Q: The target is thioredoxin domain-containing protein 17: MASCEEVSVSGYAEFTSAVRRLQGREIFALFSGSKDAGGESWCPDCVAAEPVVRSALNTLPEGAVFIYCQVGDRAYWKNKDNEFRKQLQLTAVPTLLKYGSPQKLVEEECLKPELVSMLFSED

The starting antibody Fv, numbered sequentially along each chain, is: VH: QVQLQQSGAELVKPGASVKLSCKASGYEFTDHKMYWVKQRPGQGLEWIGEIKPDSGATNFNEKFKSKATLTVDKSSSTAYMQLSSLTSEDSAVYYCTRSPIFGYWGQGTLVTVSA VL: DIQMTQSPASLSVSVGETVTITCRASENVHKSVAWYQQKQGKSPQLLVYATDILVDGVPSRFSGSGSGTQYSLKINSLQSEDFGSYYCQHNYQTPWTFGGGTKLEIK

Folding the sequences together gives this model.
Amino acid sequence: MASCEEVSVSGYAEFTSAVRRLQGREIFALFSGSKDAGGESWCPDCVAAEPVVRSALNTLPEGAVFIYCQVGDRAYWKNKDNEFRKQLQLTAVPTLLKYGSPQKLVEEECLKPELVSMLFSED
Amino acid sequence: QVQLQQSGAELVKPGASVKLSCKASGYEFTDHKMYWVKQRPGQGLEWIGEIKPDSGATNFNEKFKSKATLTVDKSSSTAYMQLSSLTSEDSAVYYCTRSPIFGYWGQGTLVTVSA
Amino acid sequence: DIQMTQSPASLSVSVGETVTITCRASENVHKSVAWYQQKQGKSPQLLVYATDILVDGVPSRFSGSGSGTQYSLKINSLQSEDFGSYYCQHNYQTPWTFGGGTKLEIK
Repeated sequence: MASCEEVSVSGYAEFTSAVRRLQGREIFALFSGSKDAGGESWCPDCVAAEPVVRSALNTLPEGAVFIYCQVGDRAYWKNKDNEFRKQLQLTAVPTLLKYGSPQKLVEEECLKPELVSMLFSED
Repeated sequence: QVQLQQSGAELVKPGASVKLSCKASGYEFTDHKMYWVKQRPGQGLEWIGEIKPDSGATNFNEKFKSKATLTVDKSSSTAYMQLSSLTSEDSAVYYCTRSPIFGYWGQGTLVTVSA
Repeated sequence: DIQMTQSPASLSVSVGETVTITCRASENVHKSVAWYQQKQGKSPQLLVYATDILVDGVPSRFSGSGSGTQYSLKINSLQSEDFGSYYCQHNYQTPWTFGGGTKLEIK
């Protein structure tokens, strides 16, 4: 049994609803380019990062929640005015962060297992 | 389907320069770094350097910094590596490869430096 | 530069045997290790990254392990199509360096 609760959301509205519902919990989120009907993200770095992040989930603090957030298709993401870029100041996918804190990993940093574990175990 | 199609074999004289090409297809060229790797016959692999196609920014293995120049042409989705002042030590197969973690490789270009 | 010392340099083994190839980094590479297979006359192909993440389509008889400075690639129940050369590589910090390779020959 994994020791963490996982929530999967798609798009900014679902992400903000999930965060609001989980108020008071430690929240860690992976933002990833959306998967198509075949189950593969348009973002190759996101495809490579997901198993690295998932293999580290057992290092999350007790009671933490992991949110897997599909940000949208490539066209949406490349629009510099999209809600994730404006409201959360995301600059890249993949991004792994602790919600409400400046701690984050972007792009190739998400492929480095010990950086991911460090993010999950920091206070 | 991601493909990296490299230019054909080169036979060149010592002291000359050569420019190798790597044409990318099947993905958005500017979204990924391109890497170059050298393999001498009977020897292992050496990372030469990398280029970000969107900015042209490069990072090199210090061993190759004065030997190799990396460029891109965004309009043709093509990466280039120029090797200068060629010697017999530069005779090798040269690969382009794409992130992440060298997951996609071109077929290689053989460069032979011979008097 | 971080050096990757790979062993053995070559192996001659029979189909069905289990093979382990090892790679020692000159300093901690924090599990940022990949393994490649290169068949005669072909480009290298990524098998494993981040120490133990198998690339989709790679047979489950391949597995990676390790931490710190010591890493391994294991091939269970070797198949005839597994012959070729194998390389480890770290991607912890530049320059990215490769091990010297292991040539796997089928008896």

A: Every structure and binding outcome here comes from computational prediction, not laboratory measurement.

Q: True or false: with VH H32Y and VL H30Y, the antibody binds less well than the starting design.

A: True, it is predicted to bind far less well. VH His32 originally rests against target Pro44, while VL His30 lies against target Glu114 and hydrogen-bonds to it. With the tyrosines, no reliable binding arrangement emerges. The larger rings may not fit, though either swap could be responsible. The start remains the running best.

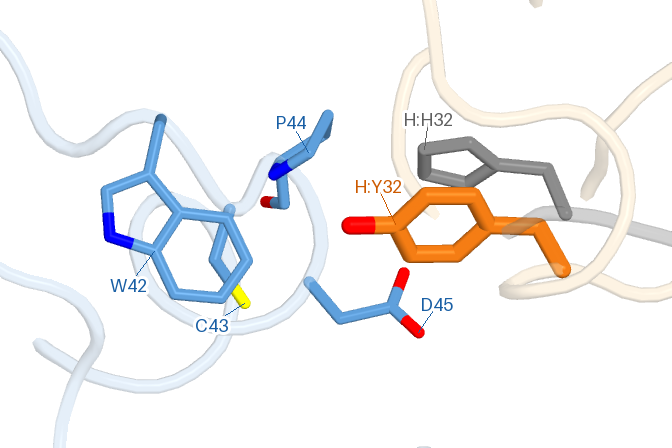
VH H32Y is shown near target Trp42, Pro44 and Asp45, with the old side chain gray, the new one orange and target residues blue. These views use one predicted model apiece and draw its polar contacts as dashes; the text counts only contacts that most of the models share.

Q: Up, down or flat: how do VH D31E and VL Y49L affect binding?

A: Sharply down, in the prediction. VH Asp31 forms salt bridges with target Arg74 and Lys78, and VL Tyr49, a framework residue, sits against target Ala48 and hydrogen-bonds to its backbone. The variant cannot be placed with confidence. Glutamate keeps the charge but lengthens the reach, while leucine removes both ring and hydroxyl, so either could upset the fit.

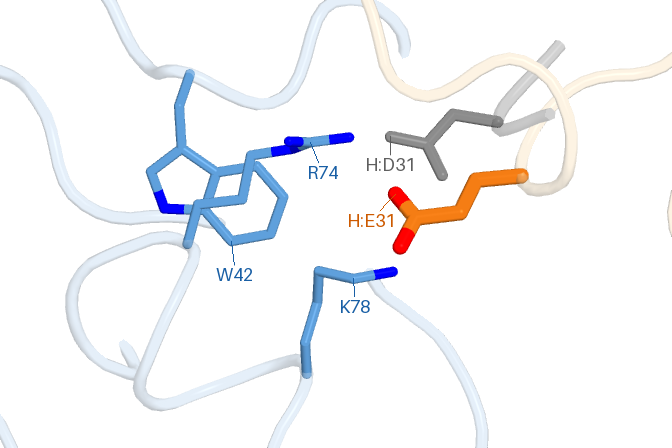
VH D31E is shown with target Trp42, Arg74 and Lys78.

Q: How would you characterise the impact of VL Y49S and VL Y92H on the bound state?

A: The modelled bound state is greatly destabilised. Serine is probably too short to reproduce the hold of VL Tyr49 on target Ala48, whereas VL Tyr92 only grazes target Lys112 to begin with. That casts suspicion on Y49S, but the swaps come together and the new contacts are too uncertain to read.

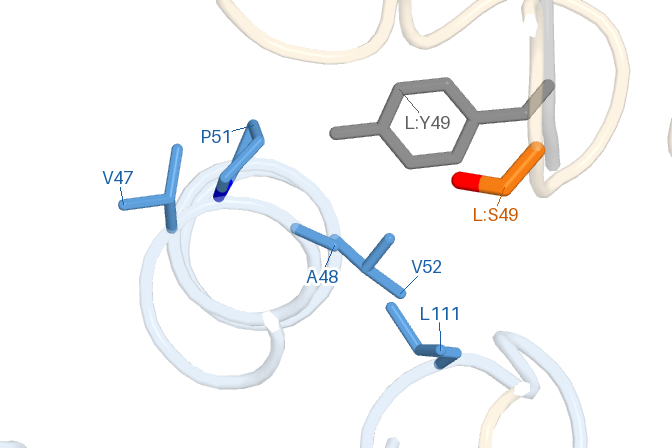
VL Y49S appears beside target Ala48, Pro51 and Val52.

Q: Is a variant with VL K31I and VL S32E worth synthesizing for tighter binding?

A: No, it is expected to bind far worse. In CDR-L1, Lys31 leans on target Pro113, and Ser32 just brushes target Lys112 and Pro113. A glutamate near a lysine might look attractive, yet no dependable complex results. There may be too little room for it, or the branched isoleucine may fit poorly.

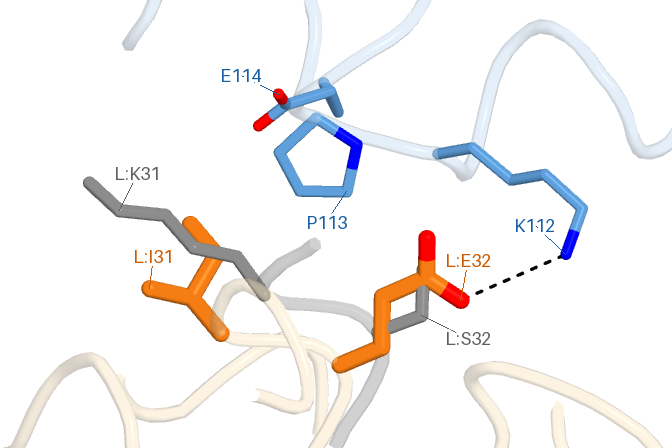
VL K31I and S32E are shown with target Lys112, Pro113 and Glu114.

Q: Do VH P100A and VL Y92G improve recognition of the target?

A: No, predicted recognition is about the same. In CDR-H3, Pro100 sits against target Ala48; alanine instead makes a backbone hydrogen bond to target Asp45. VL Gly92 replaces a faint touch on target Lys112 with a backbone hydrogen bond. Elsewhere, VH Ser99 gains a hydrogen bond to target Asp45 and VH Asp31 settles against target Arg74, but VH Ile101 loses target Leu111. Gains and losses may cancel, and neither swap is kept.

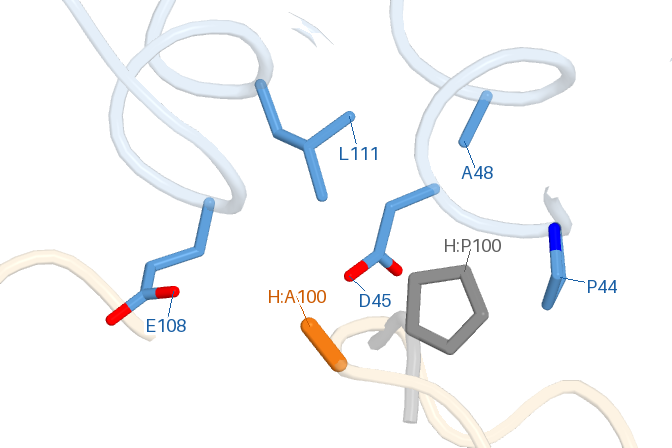
VH P100A is shown among target Pro44, Asp45, Ala48 and Leu111.

Q: True or false: with VL S32Y alone, the antibody no longer binds as well as the running best.

A: True, and the predicted loss is large. The serine only skims target Lys112 and Pro113, and with tyrosine the antibody has no convincing placement. This step isolates the position and suggests that a light contact need not mean spare room for a ring.

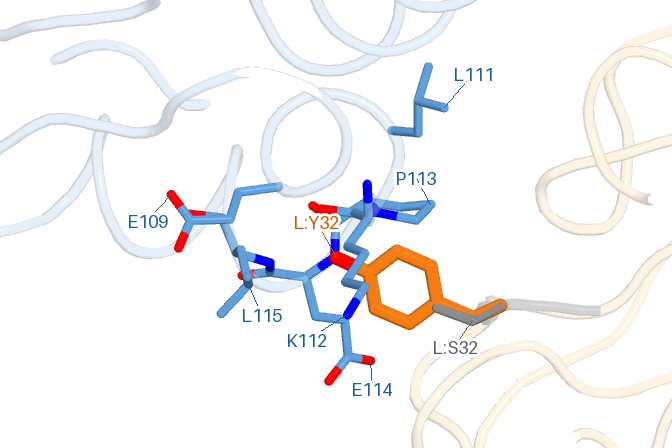
VL S32Y is laid onto the earlier design's pose, near target Lys112, Pro113 and Glu114.

Q: Does binding go up, go down or stay flat with VL A50Y and VL I53L?

A: Computed binding goes far down. These CDR-L2 residues meet target prolines, Ala50 against Pro113 and Ile53 against Pro51, and the variant yields no trustworthy arrangement. Crowding by tyrosine is plausible, since it is much the bigger change, but its effect is not isolated.

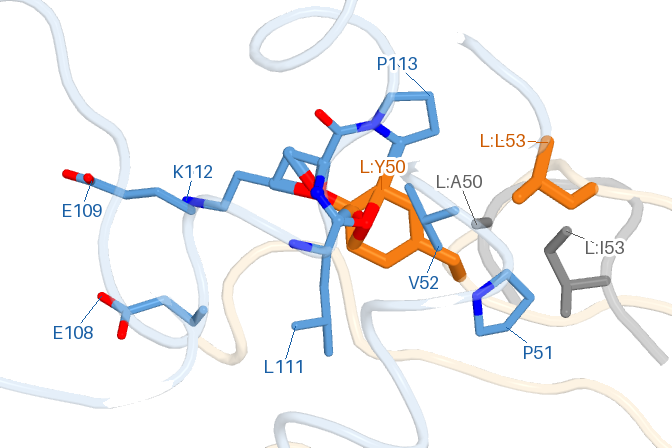
VL A50Y and I53L appear with target Pro51, Val52 and Pro113.

Q: What do VH H32S and VH D54E do to the bound state?

A: They strongly stabilise it in the prediction, and both enter the running best. Where VH His32 rests against target Pro44, serine hardly reaches it. Meanwhile VH Pro100 gains contact with that proline, and VL Lys31 with target Glu114. VH position 54, in CDR-H2, has no lasting target contact before or after. A smaller residue at VH 32 may let neighbouring loops settle closer, although neither swap can take the credit alone.

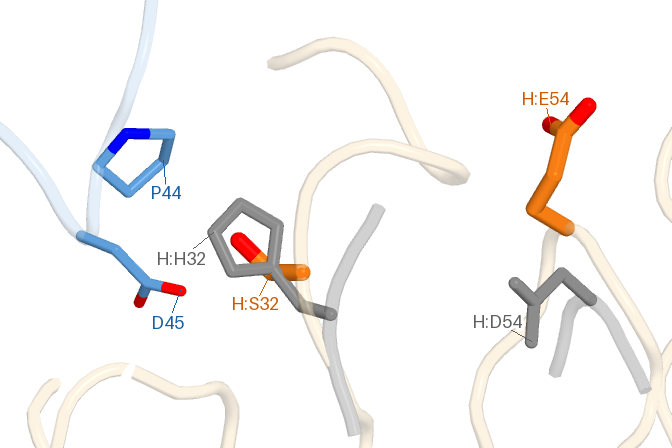
VH H32S and D54E are shown with target Pro44 and Asp45.

Q: If I want tighter binding, are VH P100I and VL I53L worth making?

A: No, the pair is predicted to bind worse than the running best. VH Pro100 now lies against target Pro44, Asp45 and Ala48. Isoleucine keeps Asp45 but trades the others for target Glu108 and Leu111, while VH Ile101 picks up Ala48. VL position 53 touches target Pro51 and Val52 either way. The shift suggests that losing proline's compact ring costs some fit, though the leucine may contribute.

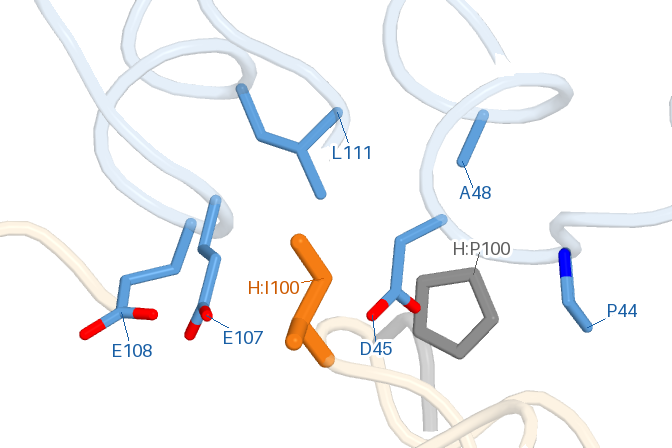
VH P100I is shown among target Pro44, Asp45, Ala48, Glu108 and Leu111.

Q: Do VH R98V and VL Y49F confer better recognition?

A: No, modelled recognition worsens. VH Arg98 leans on target Pro44, whereas valine makes no consistent contact, and VH Pro100 also leaves Pro44 while gaining target Leu111. VL Phe49 meets target Pro51 and Val52 but lacks the hydroxyl for tyrosine's hydrogen bond to the target Ala48 backbone. Either loss could explain the result.

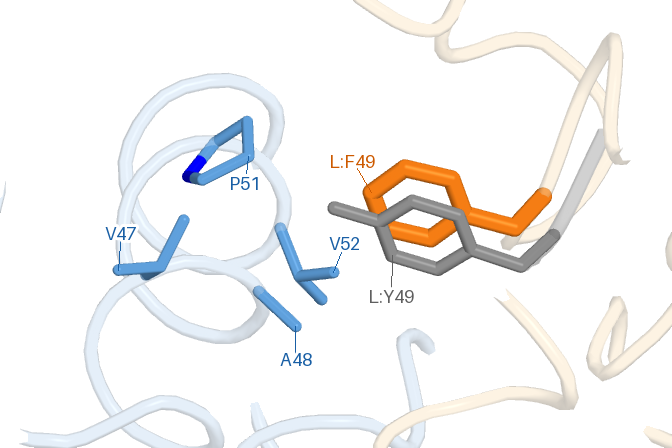
VL Y49F appears beside target Ala48, Pro51 and Val52.

Q: True or false: VH T30E with VH M34T binds less well than the running best.

A: False; it is predicted to bind better, and both swaps carry forward. In CDR-H1, Thr30 hydrogen-bonds to target Arg74, yet its glutamate replacement has no stable target contact. Neither methionine nor threonine at VH 34 has one either. The contacts do not explain this gain.

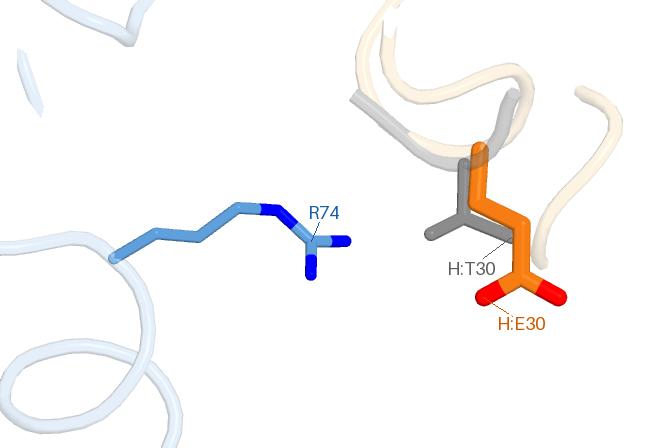
VH T30E is shown with target Arg74.

Q: Up, down or flat for VH K33S?

A: Down, by prediction. VH Lys33 forms a salt bridge with target Glu108, and the short, neutral serine finds no steady partner on the target. As the only swap in this step, it suggests that the charge pair helps hold the complex.

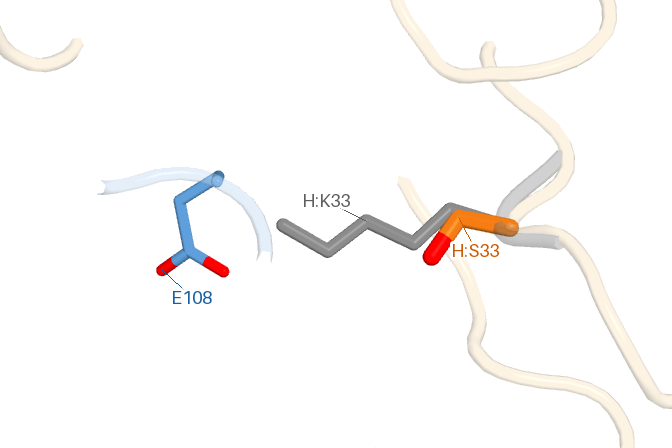
VH K33S is shown with target Glu108.

Q: How does the bound state respond to VH D31E and VL S32K?

A: It is computed to be greatly destabilised. Beforehand, VH Asp31 bridges to target Arg74 and Lys78, and VL Ser32 lightly touches target Lys112 and Pro113; afterwards, the antibody's position is uncertain. Lysine brings bulk and a like charge near Lys112, while glutamate may misalign the salt bridges. D31E has not appeared alone, so its share is unknown.

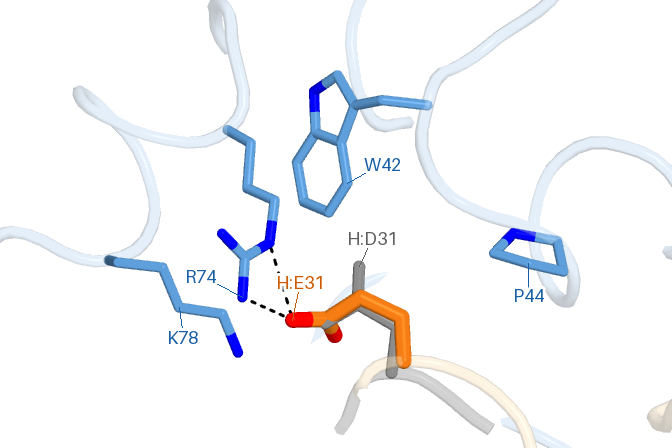
VH D31E appears with target Trp42, Pro44, Arg74 and Lys78.

Q: Would VH S32R with VH P100V be worth synthesizing for higher affinity?

A: No, its expected binding is far worse. VH Ser32 scarcely meets target Pro44, while arginine lies against target Asp45 and forms a salt bridge with it. VH Ser99 also gains a hydrogen bond to Asp45. However, VH Val100 touches target Glu108 in place of proline's contacts with target Pro44 and Ala48. The new polar contacts apparently cannot offset the lost proline fit, the added bulk, or both.

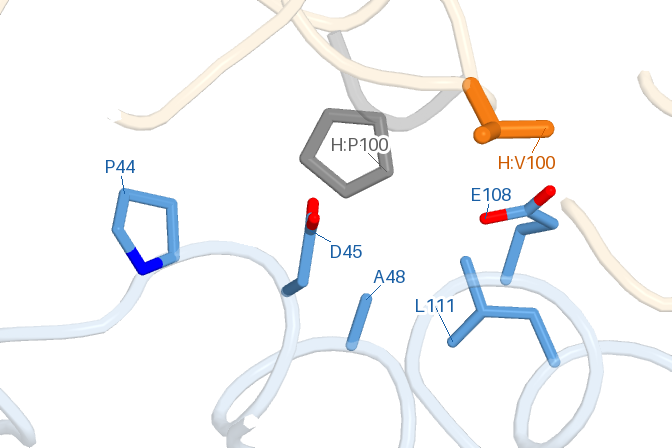
VH P100V is shown among target Pro44, Asp45, Ala48 and Glu108.

Q: Does VL Y92W improve recognition of the target?

A: Yes, predicted recognition improves, and the swap is kept. In the running best, this CDR-L3 tyrosine makes a backbone hydrogen bond to target Lys112. Tryptophan retains it and also nestles against target Lys112 and Leu115, although VL Ile53 loses target Val52. The broader ring probably covers the leucine and the nonpolar stretch of the lysine more fully.

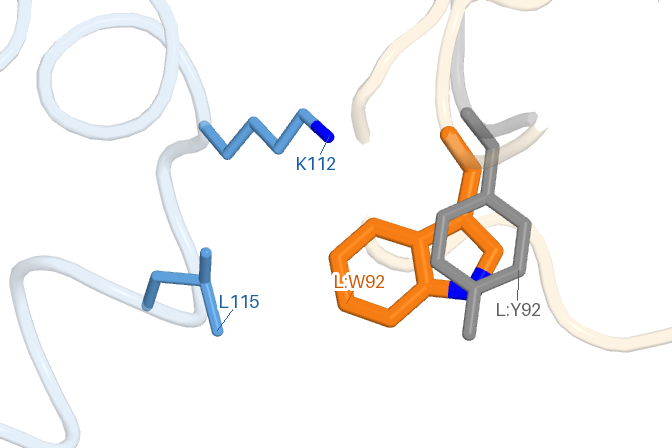
VL Y92W is shown with target Lys112 and Leu115.

Q: Which design is best overall?

A: The one carrying VH T30E, H32S, M34T and D54E with VL Y92W. It has a confidently modelled interface and is predicted to bind far better than the start: VH: QVQLQQSGAELVKPGASVKLSCKASGYEFEDSKTYWVKQRPGQGLEWIGEIKPESGATNFNEKFKSKATLTVDKSSSTAYMQLSSLTSEDSAVYYCTRSPIFGYWGQGTLVTVSA VL: DIQMTQSPASLSVSVGETVTITCRASENVHKSVAWYQQKQGKSPQLLVYATDILVDGVPSRFSGSGSGTQYSLKINSLQSEDFGSYYCQHNWQTPWTFGGGTKLEIK

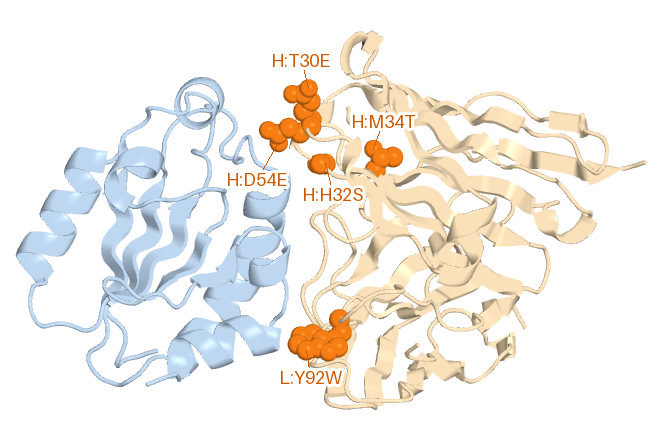
The whole final complex is shown with the target pale blue, the binder pale orange and side chains that differ from the start as orange spheres.

Q: What does this target want from a binder?

A: The predictions favor complementary charges around a close-fitting, largely nonpolar patch. Acidic VH Glu28 pairs with target Arg74, VH Asp31 with target Arg74 and Lys78, and basic VH Lys33 with target Glu108. VH Arg98 and the compact VH Pro100 cover target Pro44, with Pro100 also reaching target Asp45, Ala48 and Leu111.

On VL, they favor Tyr49, with its ring and hydroxyl at target Ala48, and a broad aromatic Trp92 over target Lys112 and Leu115. Small VL Ala50 and nonpolar VL Ile53 meet target Pro113 and Pro51 respectively, VL His30 hydrogen-bonds to target Glu114, and VL Lys31 lies along Pro113 and Glu114.

They also favor a small serine at position 32 of both chains. The clearest things to avoid are a bulky ring at VL 32 and losing the charge at VH 33. Lengthening VH Asp31, enlarging VH 32 or VL 50, putting branched residues at VH 100 and replacing VL Tyr49 also look unfavorable, though that evidence comes only from paired swaps.